Client: My target is a bacterial DUF952 domain-containing protein: MSRVYKILTRAEWEAARAAGRFEGSAVDRQDGFIHFSTAAQAQETARRHFAGQADLVVLEIEADDLGPGLKFEPSRGGDLFPHLYGPLDVAHVRAVTDAPPDADGVPQTGLSA

The starting binder is a nanobody: QVQLVESGGGLVQSGDSLRLSCTASGRIEDFSYIGWYRQAPGKRRELVADILRAGIIYYADSVKGRFTISRDNTKDTVYLQMNSLKPEDTAVYYCNADPRSKTSDYWGKGTQVTVSS

Predicted structure:
Amino acid sequence: MSRVYKILTRAEWEAARAAGRFEGSAVDRQDGFIHFSTAAQAQETARRHFAGQADLVVLEIEADDLGPGLKFEPSRGGDLFPHLYGPLDVAHVRAVTDAPPDADGVPQTGLSA
Amino acid sequence: QVQLVESGGGLVQSGDSLRLSCTASGRIEDFSYIGWYRQAPGKRRELVADILRAGIIYYADSVKGRFTISRDNTKDTVYLQMNSLKPEDTAVYYCNADPRSKTSDYWGKGTQVTVSS
Repeated sequence: MSRVYKILTRAEWEAARAAGRFEGSAVDRQDGFIHFSTAAQAQETARRHFAGQADLVVLEIEADDLGPGLKFEPSRGGDLFPHLYGPLDVAHVRAVTDAPPDADGVPQTGLSA
Repeated sequence: QVQLVESGGGLVQSGDSLRLSCTASGRIEDFSYIGWYRQAPGKRRELVADILRAGIIYYADSVKGRFTISRDNTKDTVYLQMNSLKPEDTAVYYCNADPRSKTSDYWGKGTQVTVSS
């Protein structure tokens, strides 16, 4: 069983909790699927796409709970990244942790390869 | 689609300097990321230096103090000034960029840097 991770603002997470599902951040809606990362991918995603942003959280989800809408597809560097075609049911979120910035403004996910 | 074209590689001696250039077909100030990776034969590709949209610059520990990354937004070009080159800097250097609104990042074809001892 593998875990997949979503980085988003706390405001986005709180709105999703209230709604019962997460429809995606602006980039996700623009691209047509919700971007996730594996544990090995999450910290570089945080650095590359979220540096300089504050009040971020990381959601932890079991990949198997997301069903056939979760596809591993080529993205950054040609590596396979988890993409969810459809909304994320908040009941599948196993953990929510803060990703505070380090001294350089890079959010720290606590995840590594 | 973004195209990245590297130039400036070559054969130099230990202690010499080189300046690499990467010119993009898009507005680099709008990219979430642009920077340099390198790959020596038989090794994994490693991040050398990059500039994020927010202006945050990263350098690998092995190049800190010797390499400087910079950008010229009027030419959509990023530079890697490589000083005090060492034989272990020998690699193919790749420009890499992520224009944020795409699902994938983009890579140049690479430019060879060879540092003889």

Where does it sit?

Consultant: All structures and binding outcomes here are computed predictions, not measurements. Numbering is sequential along each chain, rather than by an antibody scheme. The site includes the target's helical stretch R47, R48, H49, its V27 and D31, and a segment around S75 to G77. From the binder, D50 forms a salt bridge with target R47, while Y33, Y37, D98 and D105 gather around target R48. Changes are always in the binder, and each variant is compared with the best design so far, the incumbent.

Client: What does D50E/N96S/R100N do?

Consultant: It is predicted to be deleterious, with no reliable docking arrangement. In CDR3, N96 only grazes target R48, and R100 grazes target V27 and H49. Glutamate keeps the charge of D50, in CDR2, but its extra length might misplace the salt bridge. The three effects cannot be separated.

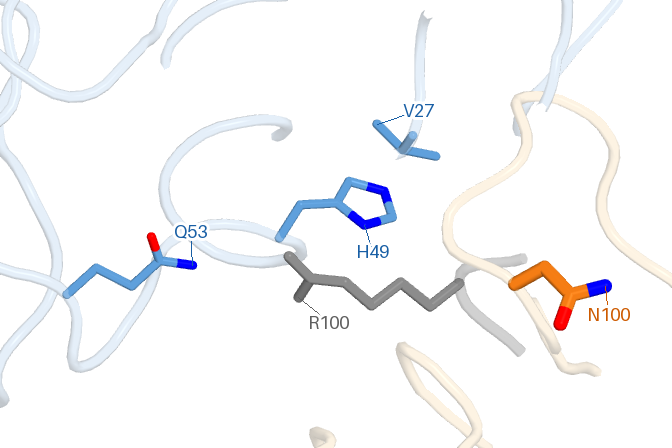
R100N near target V27, H49 and Q53, with the old side chain gray, the new one orange and target residues blue. Dashes in these pictures mark polar contacts in a single prediction; the description keeps to bonds found in a majority of the models.

Client: And D50W/N96D/D98E?

Consultant: The prediction is deleterious, and the pose is uncertain. Tryptophan cannot replace the salt bridge from D50, N96D adds a charge, and D98E lengthens a CDR3 side chain that hydrogen-bonds to target H49. Any of them could be responsible.

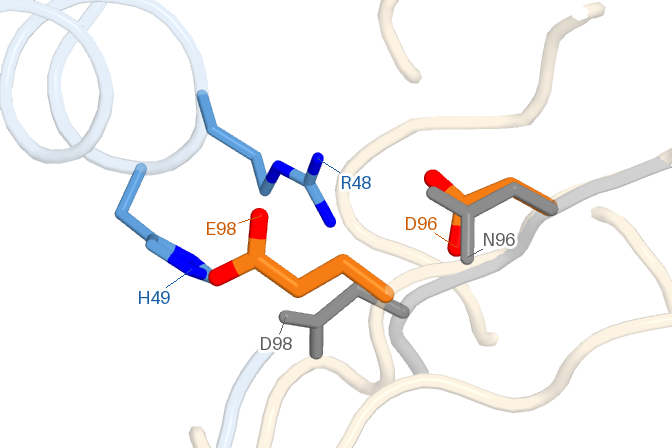
D98E and N96D laid onto the earlier pose, near target R48 and H49.

Client: What about N96G alone?

Consultant: That is predicted to be deleterious, leaving no dependable pose. A glancing contact with target R48 hardly explains it. Asparagine may help shape the base of CDR3, which glycine would loosen.

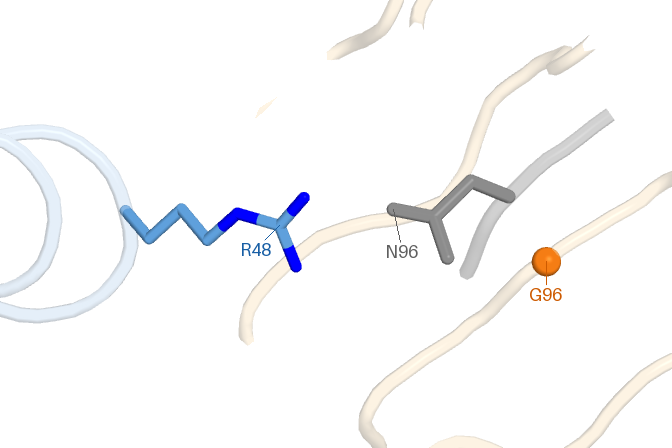
N96G beside target R48.

Client: How does Y33D fare?

Consultant: It comes out as deleterious in the prediction, without a settled placement. The CDR1 tyrosine rests against target R48. Aspartate offers a complementary charge, but the broad ring is probably more useful against the arginine than a short acid.

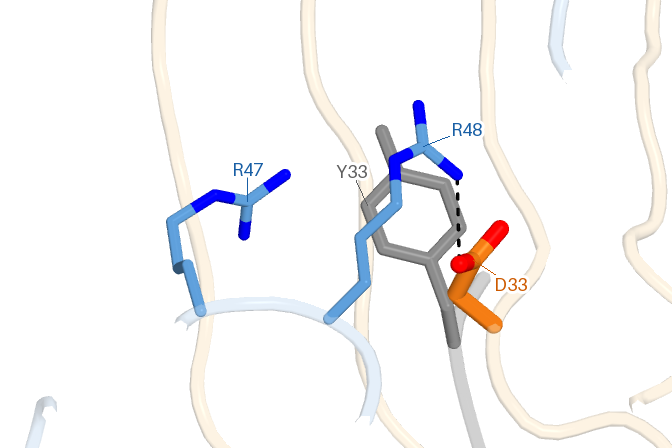
Y33D near target R47 and R48.

Client: What happens with K102Y/T103W, in CDR3?

Consultant: The pair is predicted to be beneficial and becomes the incumbent. T103 lay against target D31; tryptophan instead reaches target V27 and H35, keeping the backbone hydrogen bond to target S75. K102 brushed target D31, and Y102 has no lasting contact. The larger ring plausibly covers more surface, though the changes arrive together.

Elsewhere, framework residues Y37 and L47 gain packing on target G77 and R48 respectively, and D50 comes near the like-charged target E44. Binder S32 and D98 lose their hydrogen bonds to target H49, and I56 loses its packing on target A51.

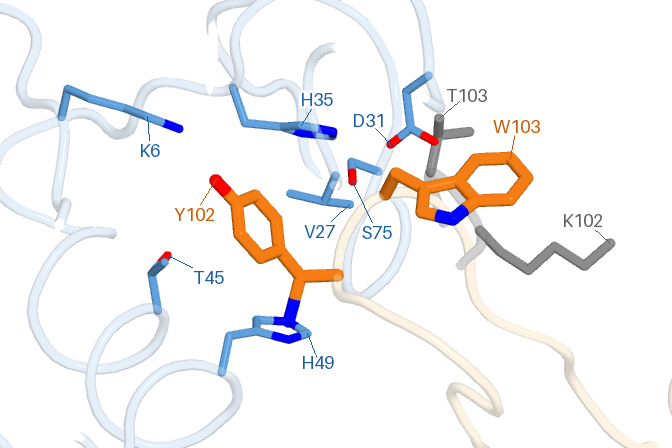
T103W and K102Y near target V27, D31, H35 and S75.

Client: From there, D50K/S101D/Y102H?

Consultant: This variant is predicted to be strongly deleterious and has no trustworthy pose. D50 now pairs with both target R47 and R48, so lysine puts a positive charge against two others. That is the likeliest cause, since S101 only skims target V27 and Y102 makes no steady contact, but it is not isolated.

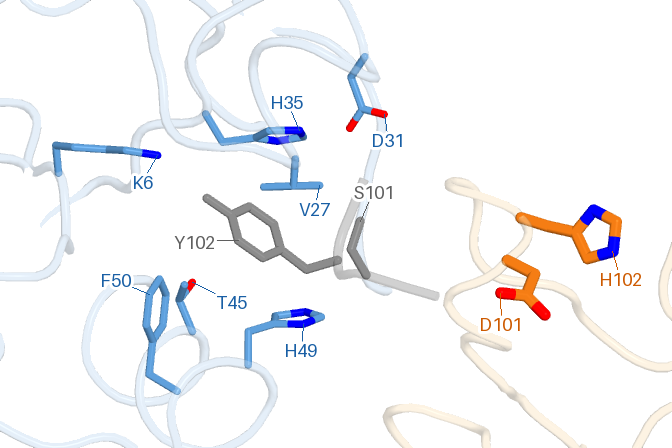
Y102H and S101D laid onto the earlier pose, near target V27, D31 and H35.

Client: And D98R?

Consultant: The predicted effect is strongly deleterious, with the docking unresolved. D98 makes only slight contact with target H49 in this incumbent, but a long, positive side chain may be crowded there or repelled by neighboring target R48.

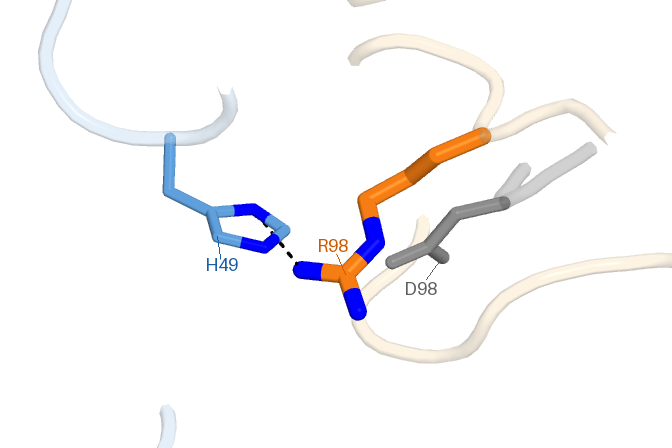
D98R beside target H49.

Client: What does D50S do?

Consultant: It is predicted to be strongly deleterious, and no convincing pose remains. Serine is small and polar but uncharged. Losing the salt bridges to target R47 and R48 apparently outweighs any relief from repulsion by target E44.

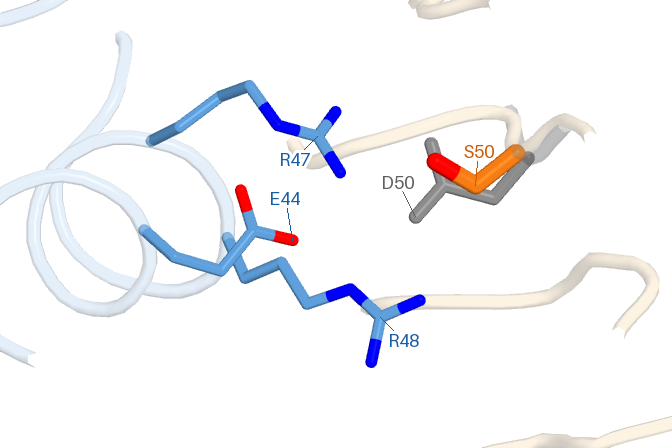
D50S laid onto the earlier pose, near target E44, R47 and R48.

Client: How about W103Y?

Consultant: That is predicted to be neutral, so tryptophan stays. Tyrosine keeps the packing on target H35 and the backbone bond to target S75, trades target V27 for F81, and hydrogen-bonds to target S37. Binder Y37 loses its packing on target G77. Either aromatic seems to suit this pose.

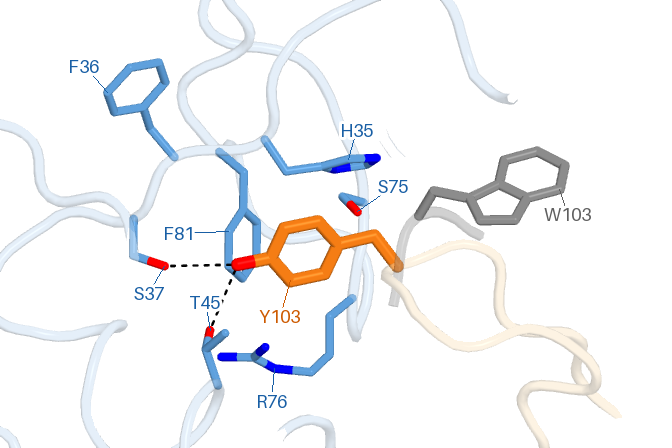
W103Y among target H35, S37, S75 and F81.

Client: What comes of I56N/D105T?

Consultant: A strongly deleterious result is predicted, with no secure placement. I56, in CDR2, lightly touches target A51, D104 and V106, while D105, in CDR3, hydrogen-bonds to the backbone of target G77. The variant removes both a hydrophobic side chain and a charged acceptor, and either loss could matter.

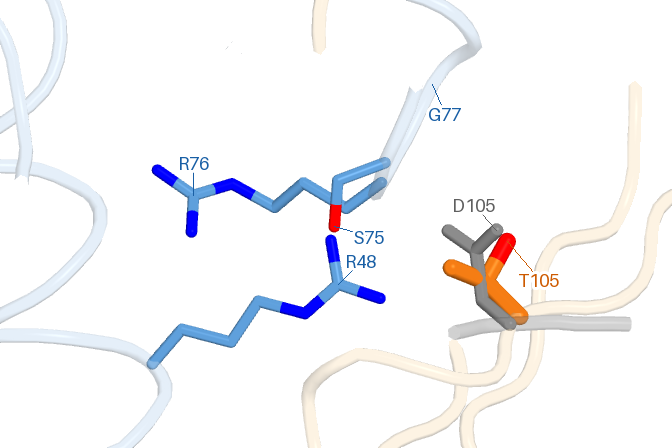
D105T near target R48, R76 and G77.

Client: And Y33Q/N96W?

Consultant: Together they are predicted to be strongly deleterious, and the binder's position becomes uncertain. Glutamine removes the ring lying on target R48, while tryptophan adds bulk where asparagine just reaches that same arginine. Both may disturb its surroundings.

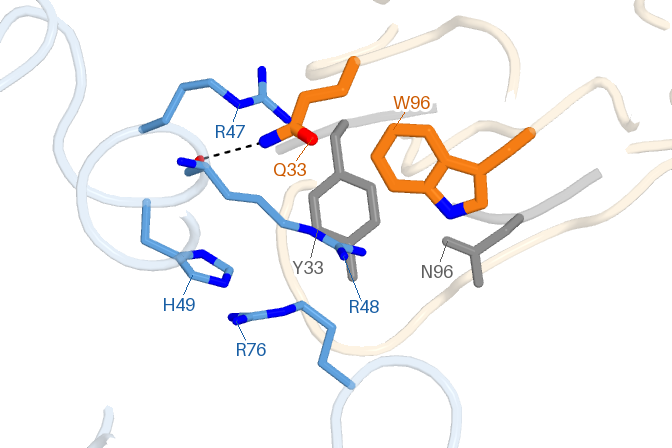
Y33Q and N96W near target R47, R48 and H49.

Client: What about I56T/Y58W, in CDR2?

Consultant: The prediction is deleterious, without a well-defined pose. Y58 lies against target R47, and tryptophan may be too large for that fit. Threonine also makes position 56 more polar beside target A51 and V106. Neither can be blamed individually.

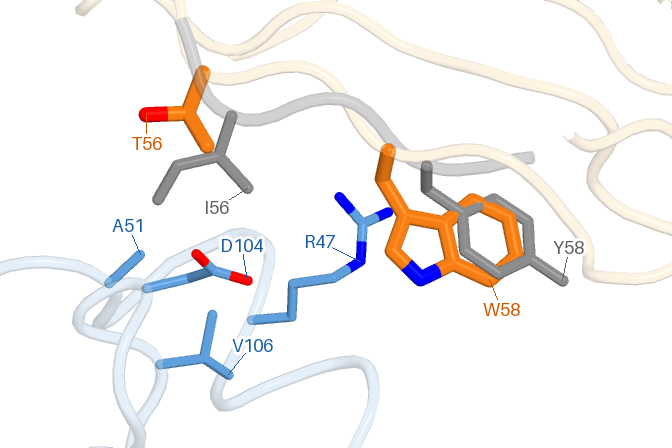
Y58W and I56T near target R47, A51 and V106.

Client: How does E29T/L52V/R100F compare?

Consultant: It is predicted to be beneficial, and all three changes carry forward. Position 29, in CDR1, has no steady contact before or after. V52, in CDR2, packs against target R47 and R48 as leucine did, and F100 brushes target V27 where arginine had no lasting partner.

The pose shifts. Binder D98 gains a salt bridge to target R48 and packing on H49, and S101 hydrogen-bonds to target D31. Binder D50 leaves target E44, while Y37 and L47 lose their packing on target G77 and R48. The gain may reflect this reseating, but no single change can be credited.

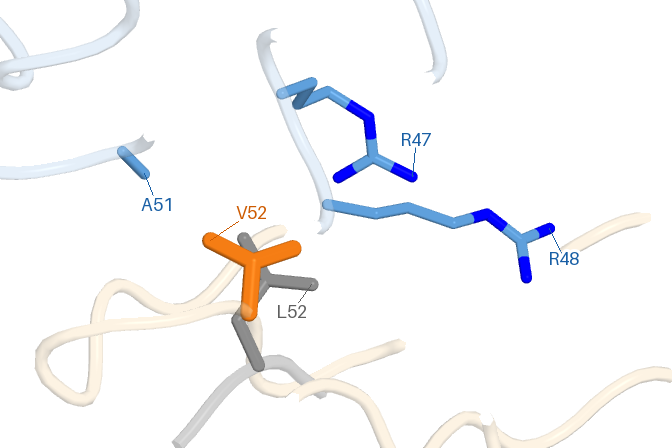
L52V near target R47, R48 and A51.

Client: And V52I/W103T?

Consultant: That pair is predicted to be deleterious. Isoleucine meets target A51 instead of the two arginines. W103, which in this pose rests on target F33, gives way to a threonine against target D31, with the backbone bond to target S75 intact. Binder Y102 picks up target V27, apparently too little to offset the lost packing.

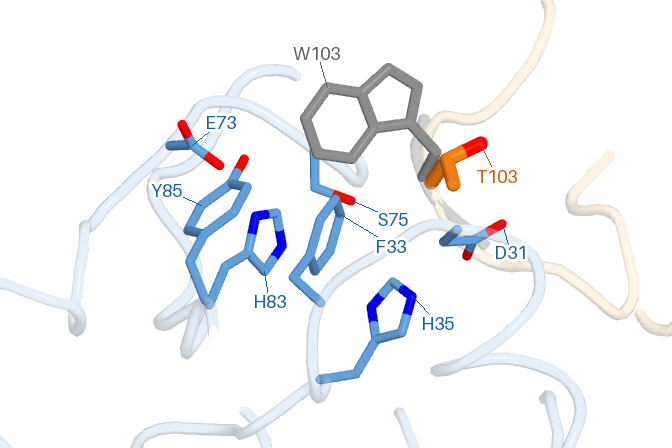
W103T near target D31, F33 and S75.

Client: What does D105N do?

Consultant: It is predicted to be deleterious. Asparagine still lies against target R76 but loses the hydrogen bond to the backbone of target G77. The shapes are nearly identical, which suggests that the carboxylate is the better acceptor here.

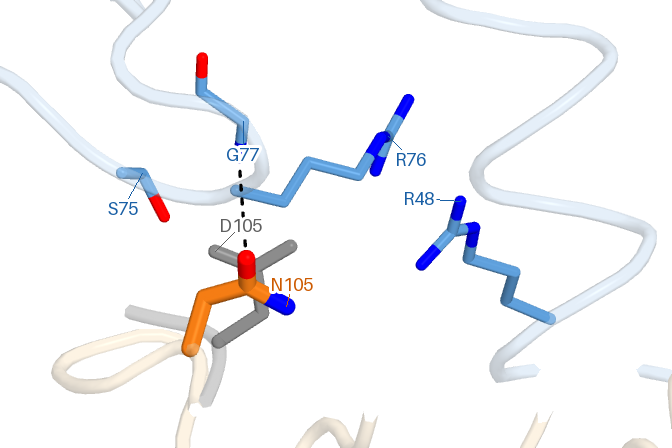
D105N near target R48, R76 and G77.

Client: What about D98E by itself?

Consultant: This change is predicted to be strongly beneficial and gives a new incumbent. Glutamate keeps the hydrogen bond and packing with target H49 but gives up the salt bridge to target R48. The pose shifts: binder D50 takes up that bridge, though it again nears target E44, and I56 packs on target V106.

Binder S101 loses its hydrogen bond to target D31, and W103 its backbone bond to target S75, but the tryptophan now sits among target V27, H35, T45, H49 and F50. The extra methylene may allow this fit while holding on to H49. The earlier variant containing D98E had other changes and a different background, so it said little about this one.

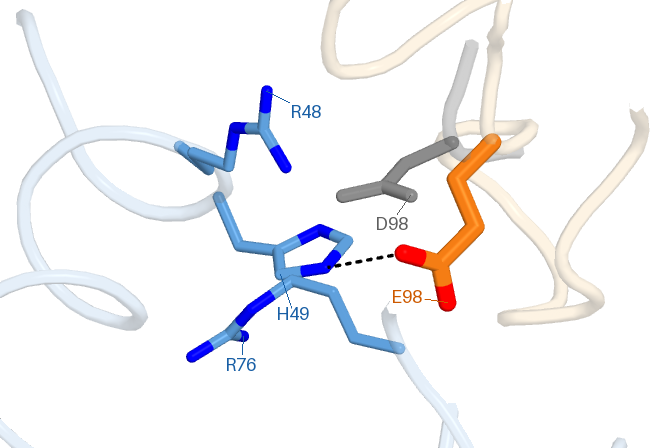
D98E near target R48, H49 and R76.

Client: How does D50S fare in this background?

Consultant: Here it is predicted to be strongly deleterious. Serine hydrogen-bonds to target R47, but both salt bridges disappear, and binder Y58 loses its packing on that arginine. Binder E98 picks up a bridge to target R48, which seems insufficient to replace an acid engaging both.

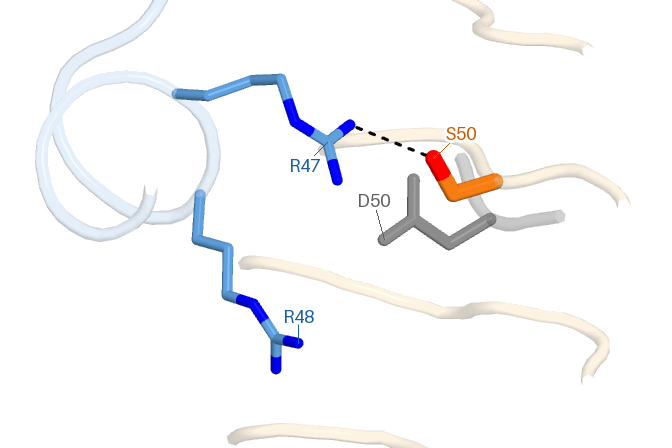
D50S near target R47 and R48.

Client: And W103T by itself?

Consultant: The predicted outcome is strongly deleterious. Besides its packing, W103 hydrogen-bonds to target H49 and makes a backbone hydrogen bond with target D31. Threonine touches target D31, F33 and H35 and restores the backbone bond to target S75, while binder V52 gains packing on target R48. A small side chain presumably cannot fill the space the indole occupies.

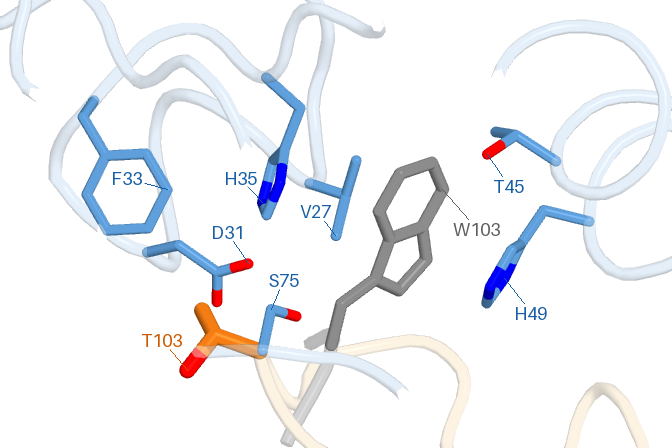
W103T among target V27, D31, H35, T45 and H49.

Client: Which design is best overall?

Consultant: The one carrying E29T/L52V/D98E/R100F/K102Y/T103W, which is predicted to be far better than the start, with a confidently modelled interface: QVQLVESGGGLVQSGDSLRLSCTASGRITDFSYIGWYRQAPGKRRELVADIVRAGIIYYADSVKGRFTISRDNTKDTVYLQMNSLKPEDTAVYYCNAEPFSYWSDYWGKGTQVTVSS

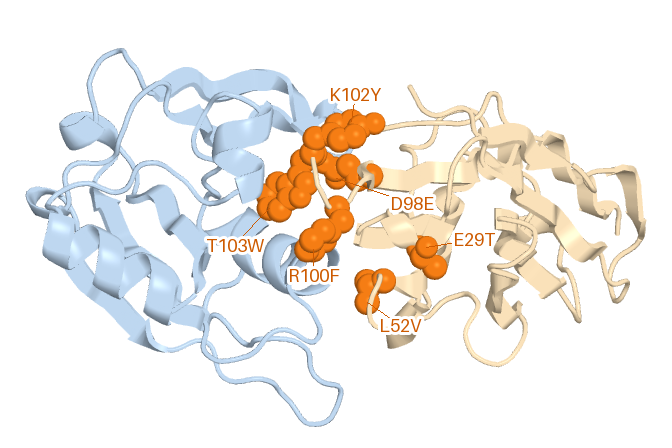
The final complex, with the target pale blue, the binder pale orange and side chains differing from the start as orange spheres.

Client: So what does this target want from a binder?

Consultant: The predictions favor acids and aromatic rings around target R47 and R48: binder D50 pairing with both, Y58 against R47, and Y33, Y37 and L47 against R48. They favor glutamate at binder position 98, which joins S32 in hydrogen-bonding to target H49, and aspartate at 105 for the backbone of target G77. Position 103 calls for a large aromatic among target V27, H35, T45, H49 and F50; tyrosine matches tryptophan in an earlier pose but is untested in this one. Binder I56 adds packing on target D104 to V106, though its own contribution is not isolated.

The predictions argue against removing the charge at binder positions 50 or 105, placing a positive side chain at 50 or 98, and shrinking 103 to threonine. Every variant that replaces Y33 or N96 also fares worse, even though N96 hardly meets the target.